Scientist: How does a binder grip a surface of small nonpolar side chains with charged residues scattered among them? That is the problem on this face of the bacterial F0F1 ATP synthase epsilon subunit, and our binder is a nanobody.

The target sequence is MTLLLSVPTGVVLDVPVTKVSGESDRGSFTLLPRHADGAMLLRPGLLSYVGEDGAEVFVAVDEGVLVKAGEQVRVACMRAVVAGDLEGARSALARHLRERSEHERKARSVLMALEADVLRRLGELR

The starting nanobody is QVQLVESGGGLVQVGGSLRLSCVVSGSINDNYSMGWYRQAPGKRREMVADIFNNDDTNYAGSVKGRFTISRDNAKKTSYLQMNNVKPEDTGVYYCRLIFRRTYWGQGTQVTVSS

Co-folded model of the target and the binder:
Amino acid sequence: MTLLLSVPTGVVLDVPVTKVSGESDRGSFTLLPRHADGAMLLRPGLLSYVGEDGAEVFVAVDEGVLVKAGEQVRVACMRAVVAGDLEGARSALARHLRERSEHERKARSVLMALEADVLRRLGELR
Amino acid sequence: QVQLVESGGGLVQVGGSLRLSCVVSGSINDNYSMGWYRQAPGKRREMVADIFNNDDTNYAGSVKGRFTISRDNAKKTSYLQMNNVKPEDTGVYYCRLIFRRTYWGQGTQVTVSS
């Protein structure tokens, strides 16, 4: 089974794996080579994989999409930090969630201001 | 195929500076994370600093403000700049690479003398 993890800047991981685990919008999941094909939404959280050497690697991910098609698992997300161990990944995730919460508040304020401006301009065209 | 070559260890006076280097030998792309760990005699190996694939950094509390981790993607090299060293910084320093899996270097000795 192969894990292909991509972010907007390119491919972060392209590795043979025996197991992929993580958090979806429907809860925790584990994918093995025989797992049924499908797609799921990922929540911001920890993703992990086990390589052919049996070692587990942890990755802090943002929300995204996971697709399993045969022996290929494709993940597309906005950010991914390959931290290696669980403690490092938890720290990276915690930092990311704090930064993202601040950015989301700022983006929401800008979008609300733009929305109000658009509605005002549309009202002028009546 | 992938090997780590550490260098820059040695003797340094208390309050002095030392720069460690770790060069990745082999074929890798820019999506890697590196770190430095150390082990003092009779103690467990501990994290000193990490630099992740997105260039975020993390430091142990005991070295924060004194040590700086960086990397040069063109040279596939990680650096640990050690400033204002203390006797407790004495130990074997190990490079760690995460590229698809984890790789460890052989270690380089740092000895802080008065």

Colleague: The site combines valine-rich strands, loops and part of a helix, so both shape and polarity need matching. All structures and binding effects here come from computed models, with nothing measured. Numbering runs sequentially along each chain, without an antibody scheme. Each variant is compared with the parent sequence, the best design up to that point.

Scientist: What does I98W do in the binder's CDR3?

Colleague: It is predicted to weaken binding. Ile98 rests against the target's Ala83 and Gly84, whereas the tryptophan variant has no reliable pose. The large indole ring may not fit so close to the target's backbone.

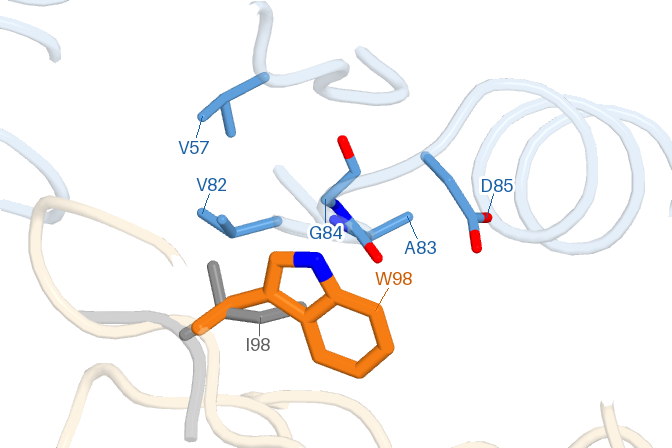
The I98W substitution near target Val82, Ala83 and Gly84, with the old side chain gray, the new one orange and target residues blue. Only one of the repeated predictions is pictured each time, with dashes for its possible hydrogen bonds; the description keeps to bonds found in a majority of the models.

Scientist: And tryptophan in CDR2, with N53W?

Colleague: The modelled interaction gets much weaker. Asn53 hydrogen-bonds to the backbone of target Ala80 and Val82 and lies against Val82. The variant cannot be placed with confidence, plausibly because a bulky ring cannot reproduce the bonding of a compact amide.

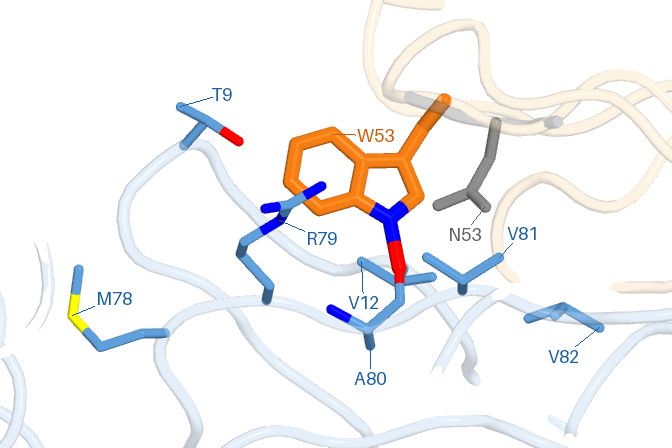
The N53W substitution with target Ala80, Val81 and Val82.

Scientist: What about N54D, next along the loop?

Colleague: It comes out behind in the prediction. Asn54 only grazes target Arg79 and Val81. An acid near arginine might look attractive, but no dependable pose emerges, and such faint original contacts don't explain the loss.

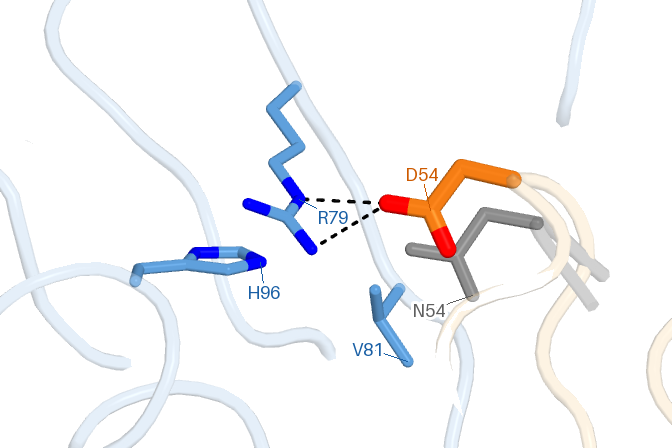
The N54D substitution with target Arg79, Val81 and His96.

Scientist: How does T57L fare, also in CDR2?

Colleague: It is predicted to stabilize the complex, so Leu57 enters the parent sequence. Threonine and leucine both hydrogen-bond to target Arg95 through their own backbone. With that contact unchanged, the interface offers no clear reason for the gain.

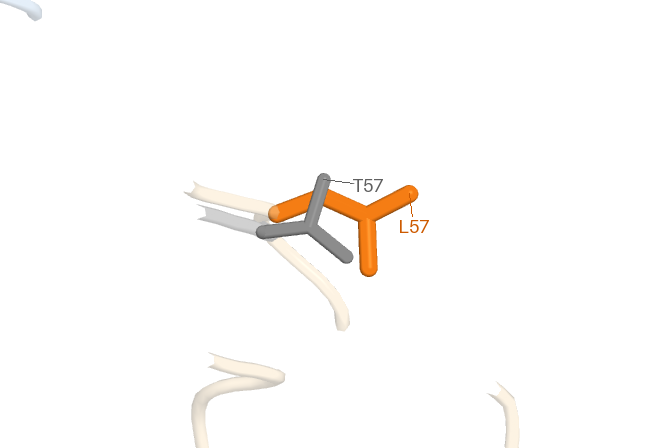
The T57L substitution, with no target residue close enough to be drawn.

Scientist: With Leu57 in place, what does N53D do?

Colleague: It is predicted to destabilize the complex severely. Aspartate is almost the shape of asparagine, yet the variant has no trustworthy pose to preserve the bonds to target Ala80 and Val82. An amide can donate hydrogen bonds to backbone carbonyls and a carboxylate cannot, so size alone is probably insufficient here.

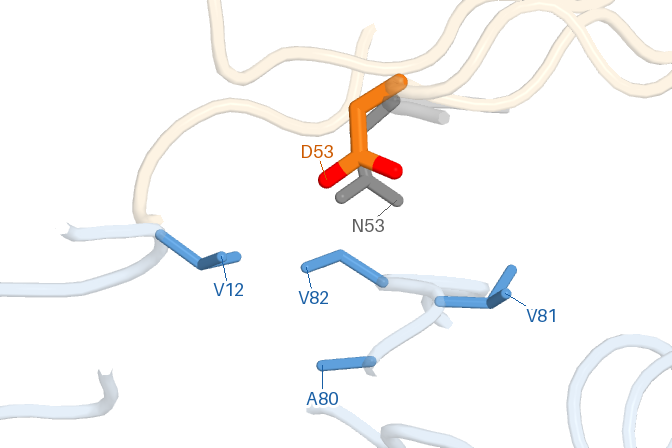
The N53D variant laid onto the earlier design's pose, with target Ala80, Val81 and Val82.

Scientist: What happens with F52L in the same loop?

Colleague: The modelled interaction gets stronger, and Leu52 is carried forward. Like phenylalanine, it nestles against target Val81 and Ala83, but the pose shifts. The binder's Tyr37 and Asp50 gain hydrogen bonds to the backbone of target Gly84, and Asn53 meets target Val81. In exchange, binder Asn31 loses its hold on target Val11 and Val12, and binder Asp56 loses a salt bridge to target Arg79. The smaller side chain may let the nanobody settle more favorably.

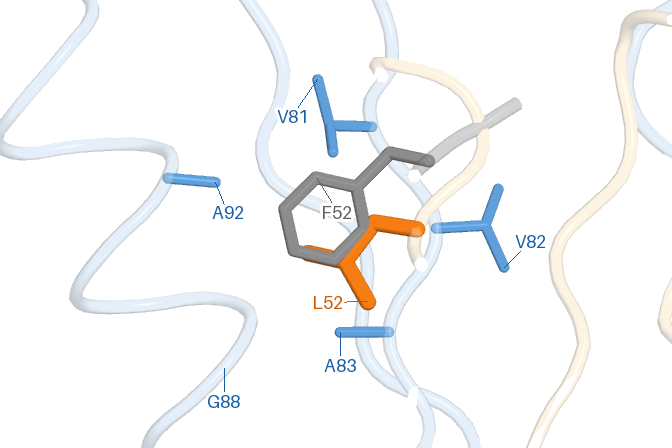
The F52L substitution with target Val81, Ala83 and Gly88.

Scientist: And L52V at that position?

Colleague: That variant falls far behind in the prediction. Leucine's contact with target Val81 and Ala83 gives way to an uncertain pose. Valine is shorter and branches right beside the backbone, so it may not reach the patch that both leucine and phenylalanine cover.

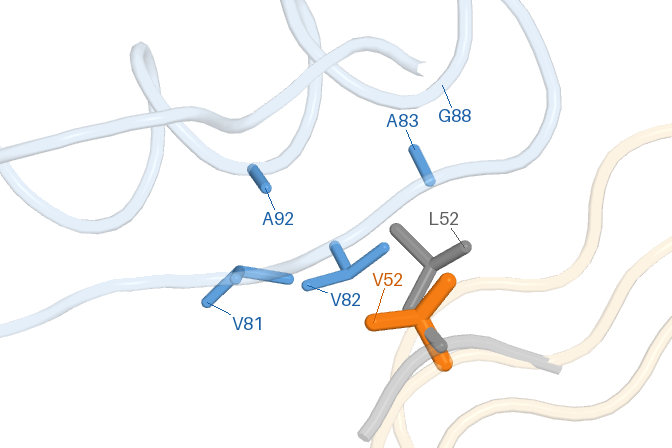
The L52V substitution with target Val81, Val82 and Ala83.

Scientist: What does D50E do at the start of CDR2?

Colleague: It is predicted to strengthen binding greatly, and Glu50 joins the parent sequence. It keeps aspartate's hydrogen bond to the backbone of target Gly84 and adds contact with Ala83. The binder's Arg96 gains bonds to the backbone of target Glu56 and Gly84, while binder Asn53 and Asp56 lose packing against target Val81 and Arg95, respectively. The extra methylene probably lets the acid bond and pack at once, apparently outweighing the like charge of target Asp85 nearby.

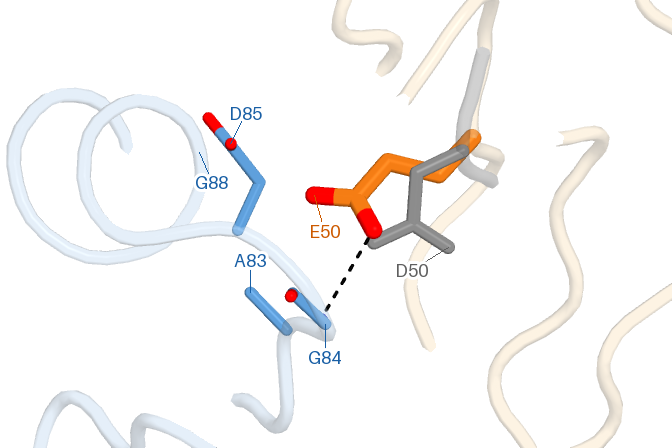
The D50E substitution with target Ala83, Gly84 and Asp85.

Scientist: How about a positive charge in CDR2, with N53K?

Colleague: This variant is predicted to bind much more weakly. Asn53 still bonds to the backbone of target Ala80 and Val82 in the parent sequence, but lysine yields no credible pose. Lysine can donate hydrogen bonds, so its length or charge is the likelier problem. Together with tryptophan and aspartate, it suggests a need for a short, neutral amide.

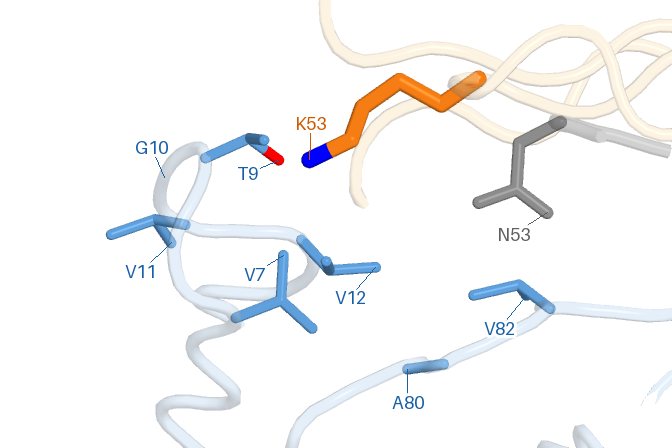
The N53K substitution with target Val12, Ala80 and Val82.

Scientist: What does L52V do now that Glu50 is present?

Colleague: Again the modelled interaction gets far weaker. Leu52 covers target Val81 and Ala83, and with valine the pose is once more unresolved. The neighboring glutamate does not seem to compensate for the shorter reach.

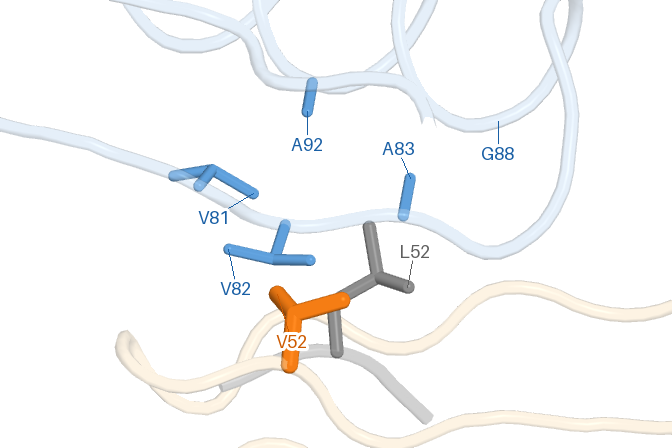
The L52V substitution in the Glu50 background, with target Val81 and Ala83.

Scientist: Turning to CDR1, what about S33V?

Colleague: It is predicted to destabilize the complex. Ser33 hydrogen-bonds to the backbone of target Val82, while valine merely leans on that residue. The binder's Tyr37, Met47 and Arg96 also lose their respective contacts with target Gly84, Asp85 and Glu56. Nonpolar contact appears a poor replacement for the hydroxyl's bond, even opposite a valine.

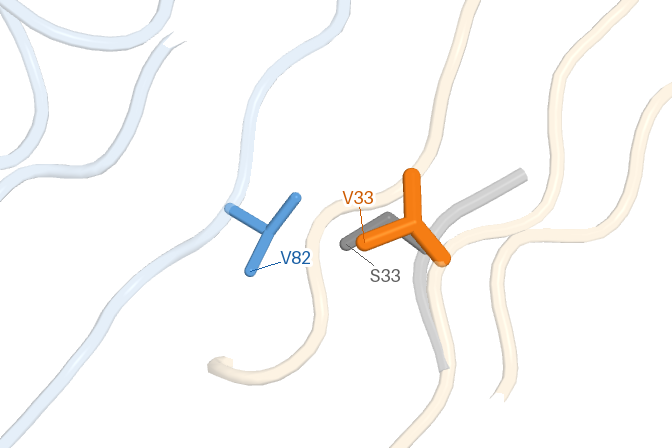
The S33V substitution with target Val82.

Scientist: And L52H, back in CDR2?

Colleague: The prediction puts it far behind. Histidine still touches target Val81 and Ala83 and also reaches Gly88. However, binder Glu50 slips from target Ala83 to Gly84, Tyr37 loses its bond to Gly84, and Met47 leaves target Asp85. Since phenylalanine is workable in the starting design, the ring's polarity may matter more than its bulk on this nonpolar patch.

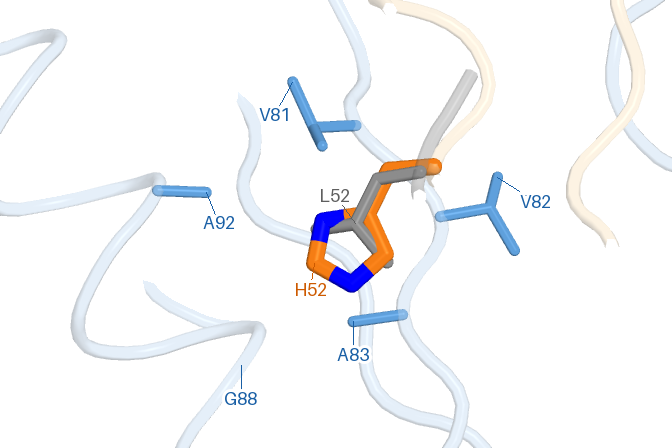
The L52H substitution with target Val81, Ala83 and Gly88.

Scientist: What if E50N removes the charge at position 50?

Colleague: It is predicted to weaken binding sharply. Asparagine only brushes target Ala83 and Asp85, giving up glutamate's packing and its bond to Gly84. The binder's Tyr37, Met47 and Asn58 lose contacts too, though Asp56 regains packing against target Arg95. Aspartate does make the Gly84 bond, so both the carboxylate and glutamate's length seem to matter more than relief from Asp85's charge.

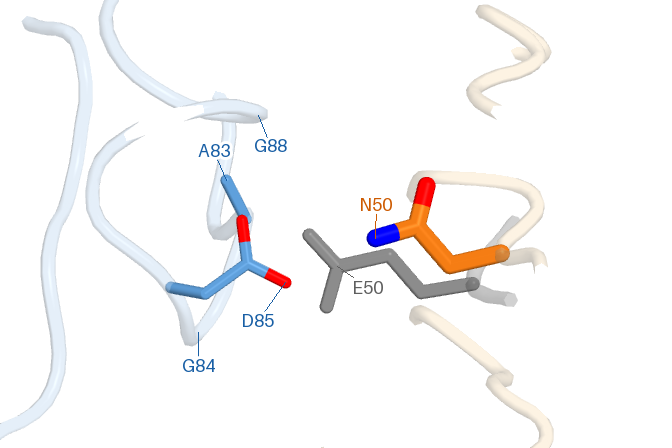
The E50N substitution with target Ala83, Gly84 and Asp85.

Scientist: How does I98S fare in CDR3?

Colleague: The modelled interaction gets much weaker. In this parent sequence, Ile98 sits against target Val57 and Val82, and the serine variant has no well-defined pose. A small polar group probably leaves that nonpolar space unfilled. Given the tryptophan result, a medium-sized aliphatic side chain looks the best fit.

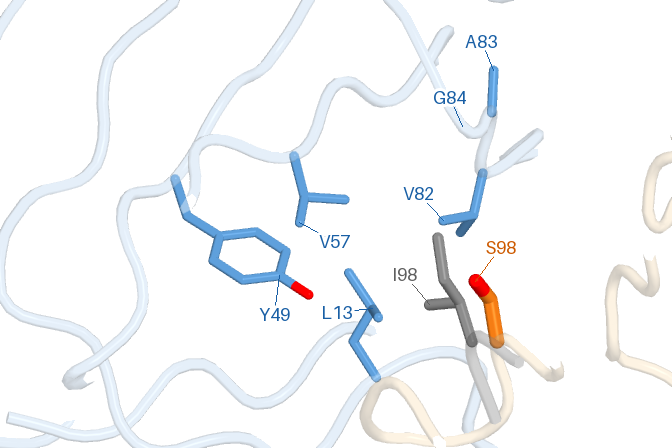
The I98S substitution with target Val57, Val82 and Ala83.

Scientist: What about R100N, further along CDR3?

Colleague: It is predicted to destabilize the complex substantially. Arg100 lies against target Val11 and pairs its backbone with that of Val12 and Asp14. Asparagine makes only glancing contact with Asp14 and Val15. Binder Arg101 also leaves target Val15, and Glu50 moves from target Ala83 to Gly84 and Asp85. Asparagine has the same backbone groups, so arginine's long side chain may be what holds the loop in position for pairing.

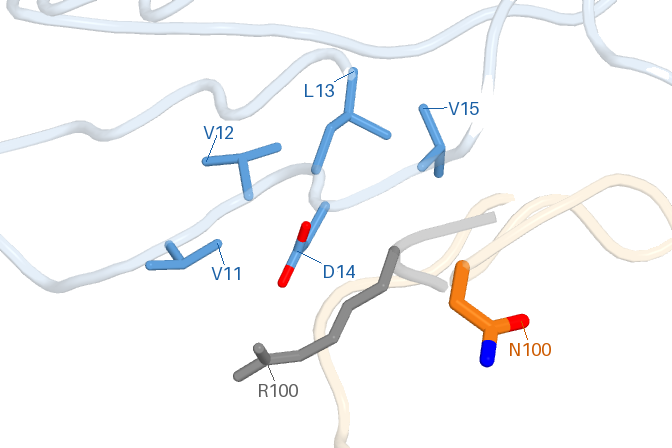
The R100N substitution with target Val11, Val12, Asp14 and Val15.

Scientist: And N31I in CDR1?

Colleague: It comes out behind the parent sequence in the prediction. Asn31 now hardly reaches target Val12, and isoleucine does make proper contact there. But the binder's Tyr37, Met47 and Arg96 lose their contacts with target Gly84, Asp85 and Glu56. A gain at the edge may be pulling the binder away from more valuable interactions.

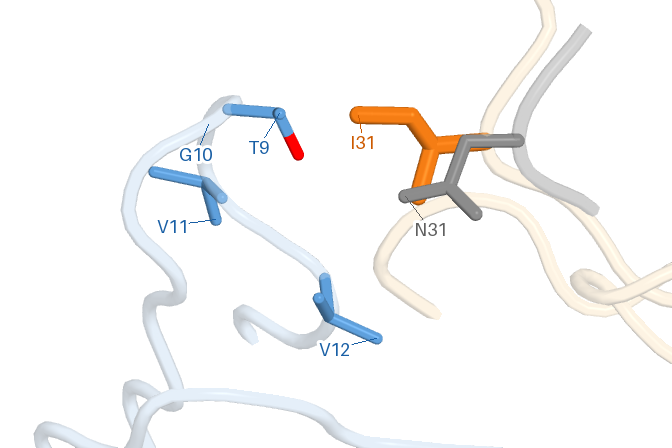
The N31I substitution with target Val11 and Val12.

Scientist: What does R101F do in CDR3?

Colleague: That variant is predicted to bind more weakly. Arg101 rests on target Val15, whereas phenylalanine moves to Pro16. Binder Arg96 loses its bonds to the backbone of target Glu56 and Gly84, and Met47 leaves target Asp85. The rigid ring may reposition CDR3 at the expense of those bonds.

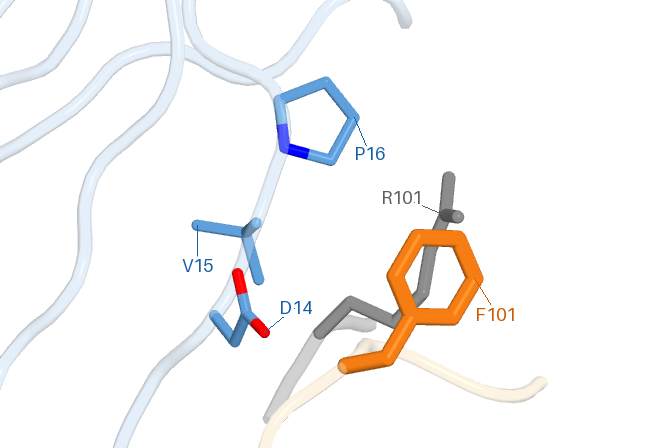
The R101F substitution with target Asp14, Val15 and Pro16.

Scientist: Which design is best overall?

Colleague: The one combining T57L, F52L and D50E. It comes out far ahead of the starting design in the prediction, with a confidently modelled interface.

Its sequence is QVQLVESGGGLVQVGGSLRLSCVVSGSINDNYSMGWYRQAPGKRREMVAEILNNDDLNYAGSVKGRFTISRDNAKKTSYLQMNNVKPEDTGVYYCRLIFRRTYWGQGTQVTVSS

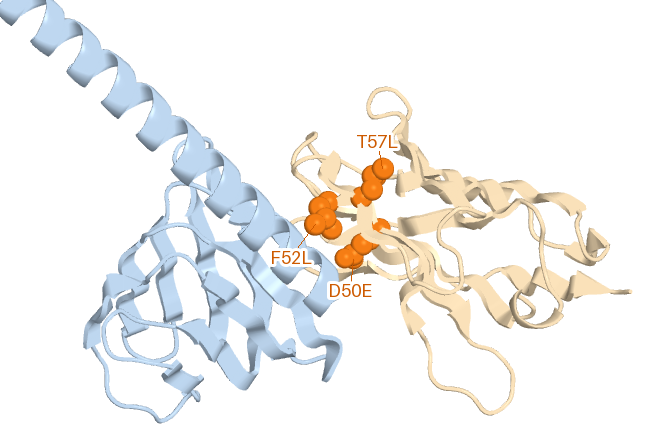
The final complex, with the target pale blue, the binder pale orange and side chains that differ from the start as orange spheres.

Scientist: So what does this target want from a binder?

Colleague: The predictions favor hydrogen bonds to its exposed backbone, particularly from Ala80 to Gly84. On the binder, that means a small hydroxyl at Ser33, a neutral amide at Asn53 and a long acid at Glu50, supported by Tyr37 and Arg96.

They also favor well-sized nonpolar side chains: binder Leu52 over target Val81 and Ala83, and binder Ile98 against target Val57 and Val82. Arginines at binder positions 100 and 101 suit the target strand from Val11 to Val15. Leu57 is favored too, for reasons the contacts leave open.

The models argue against bulk or charge at binder position 53, a short or polar residue at 52, a very large or small polar one at 98, and asparagine at 50 or 100. They also disfavor aspartate at 54, and added hydrophobic contact at 31, 33 or 101 that costs hydrogen bonds to the target's backbone.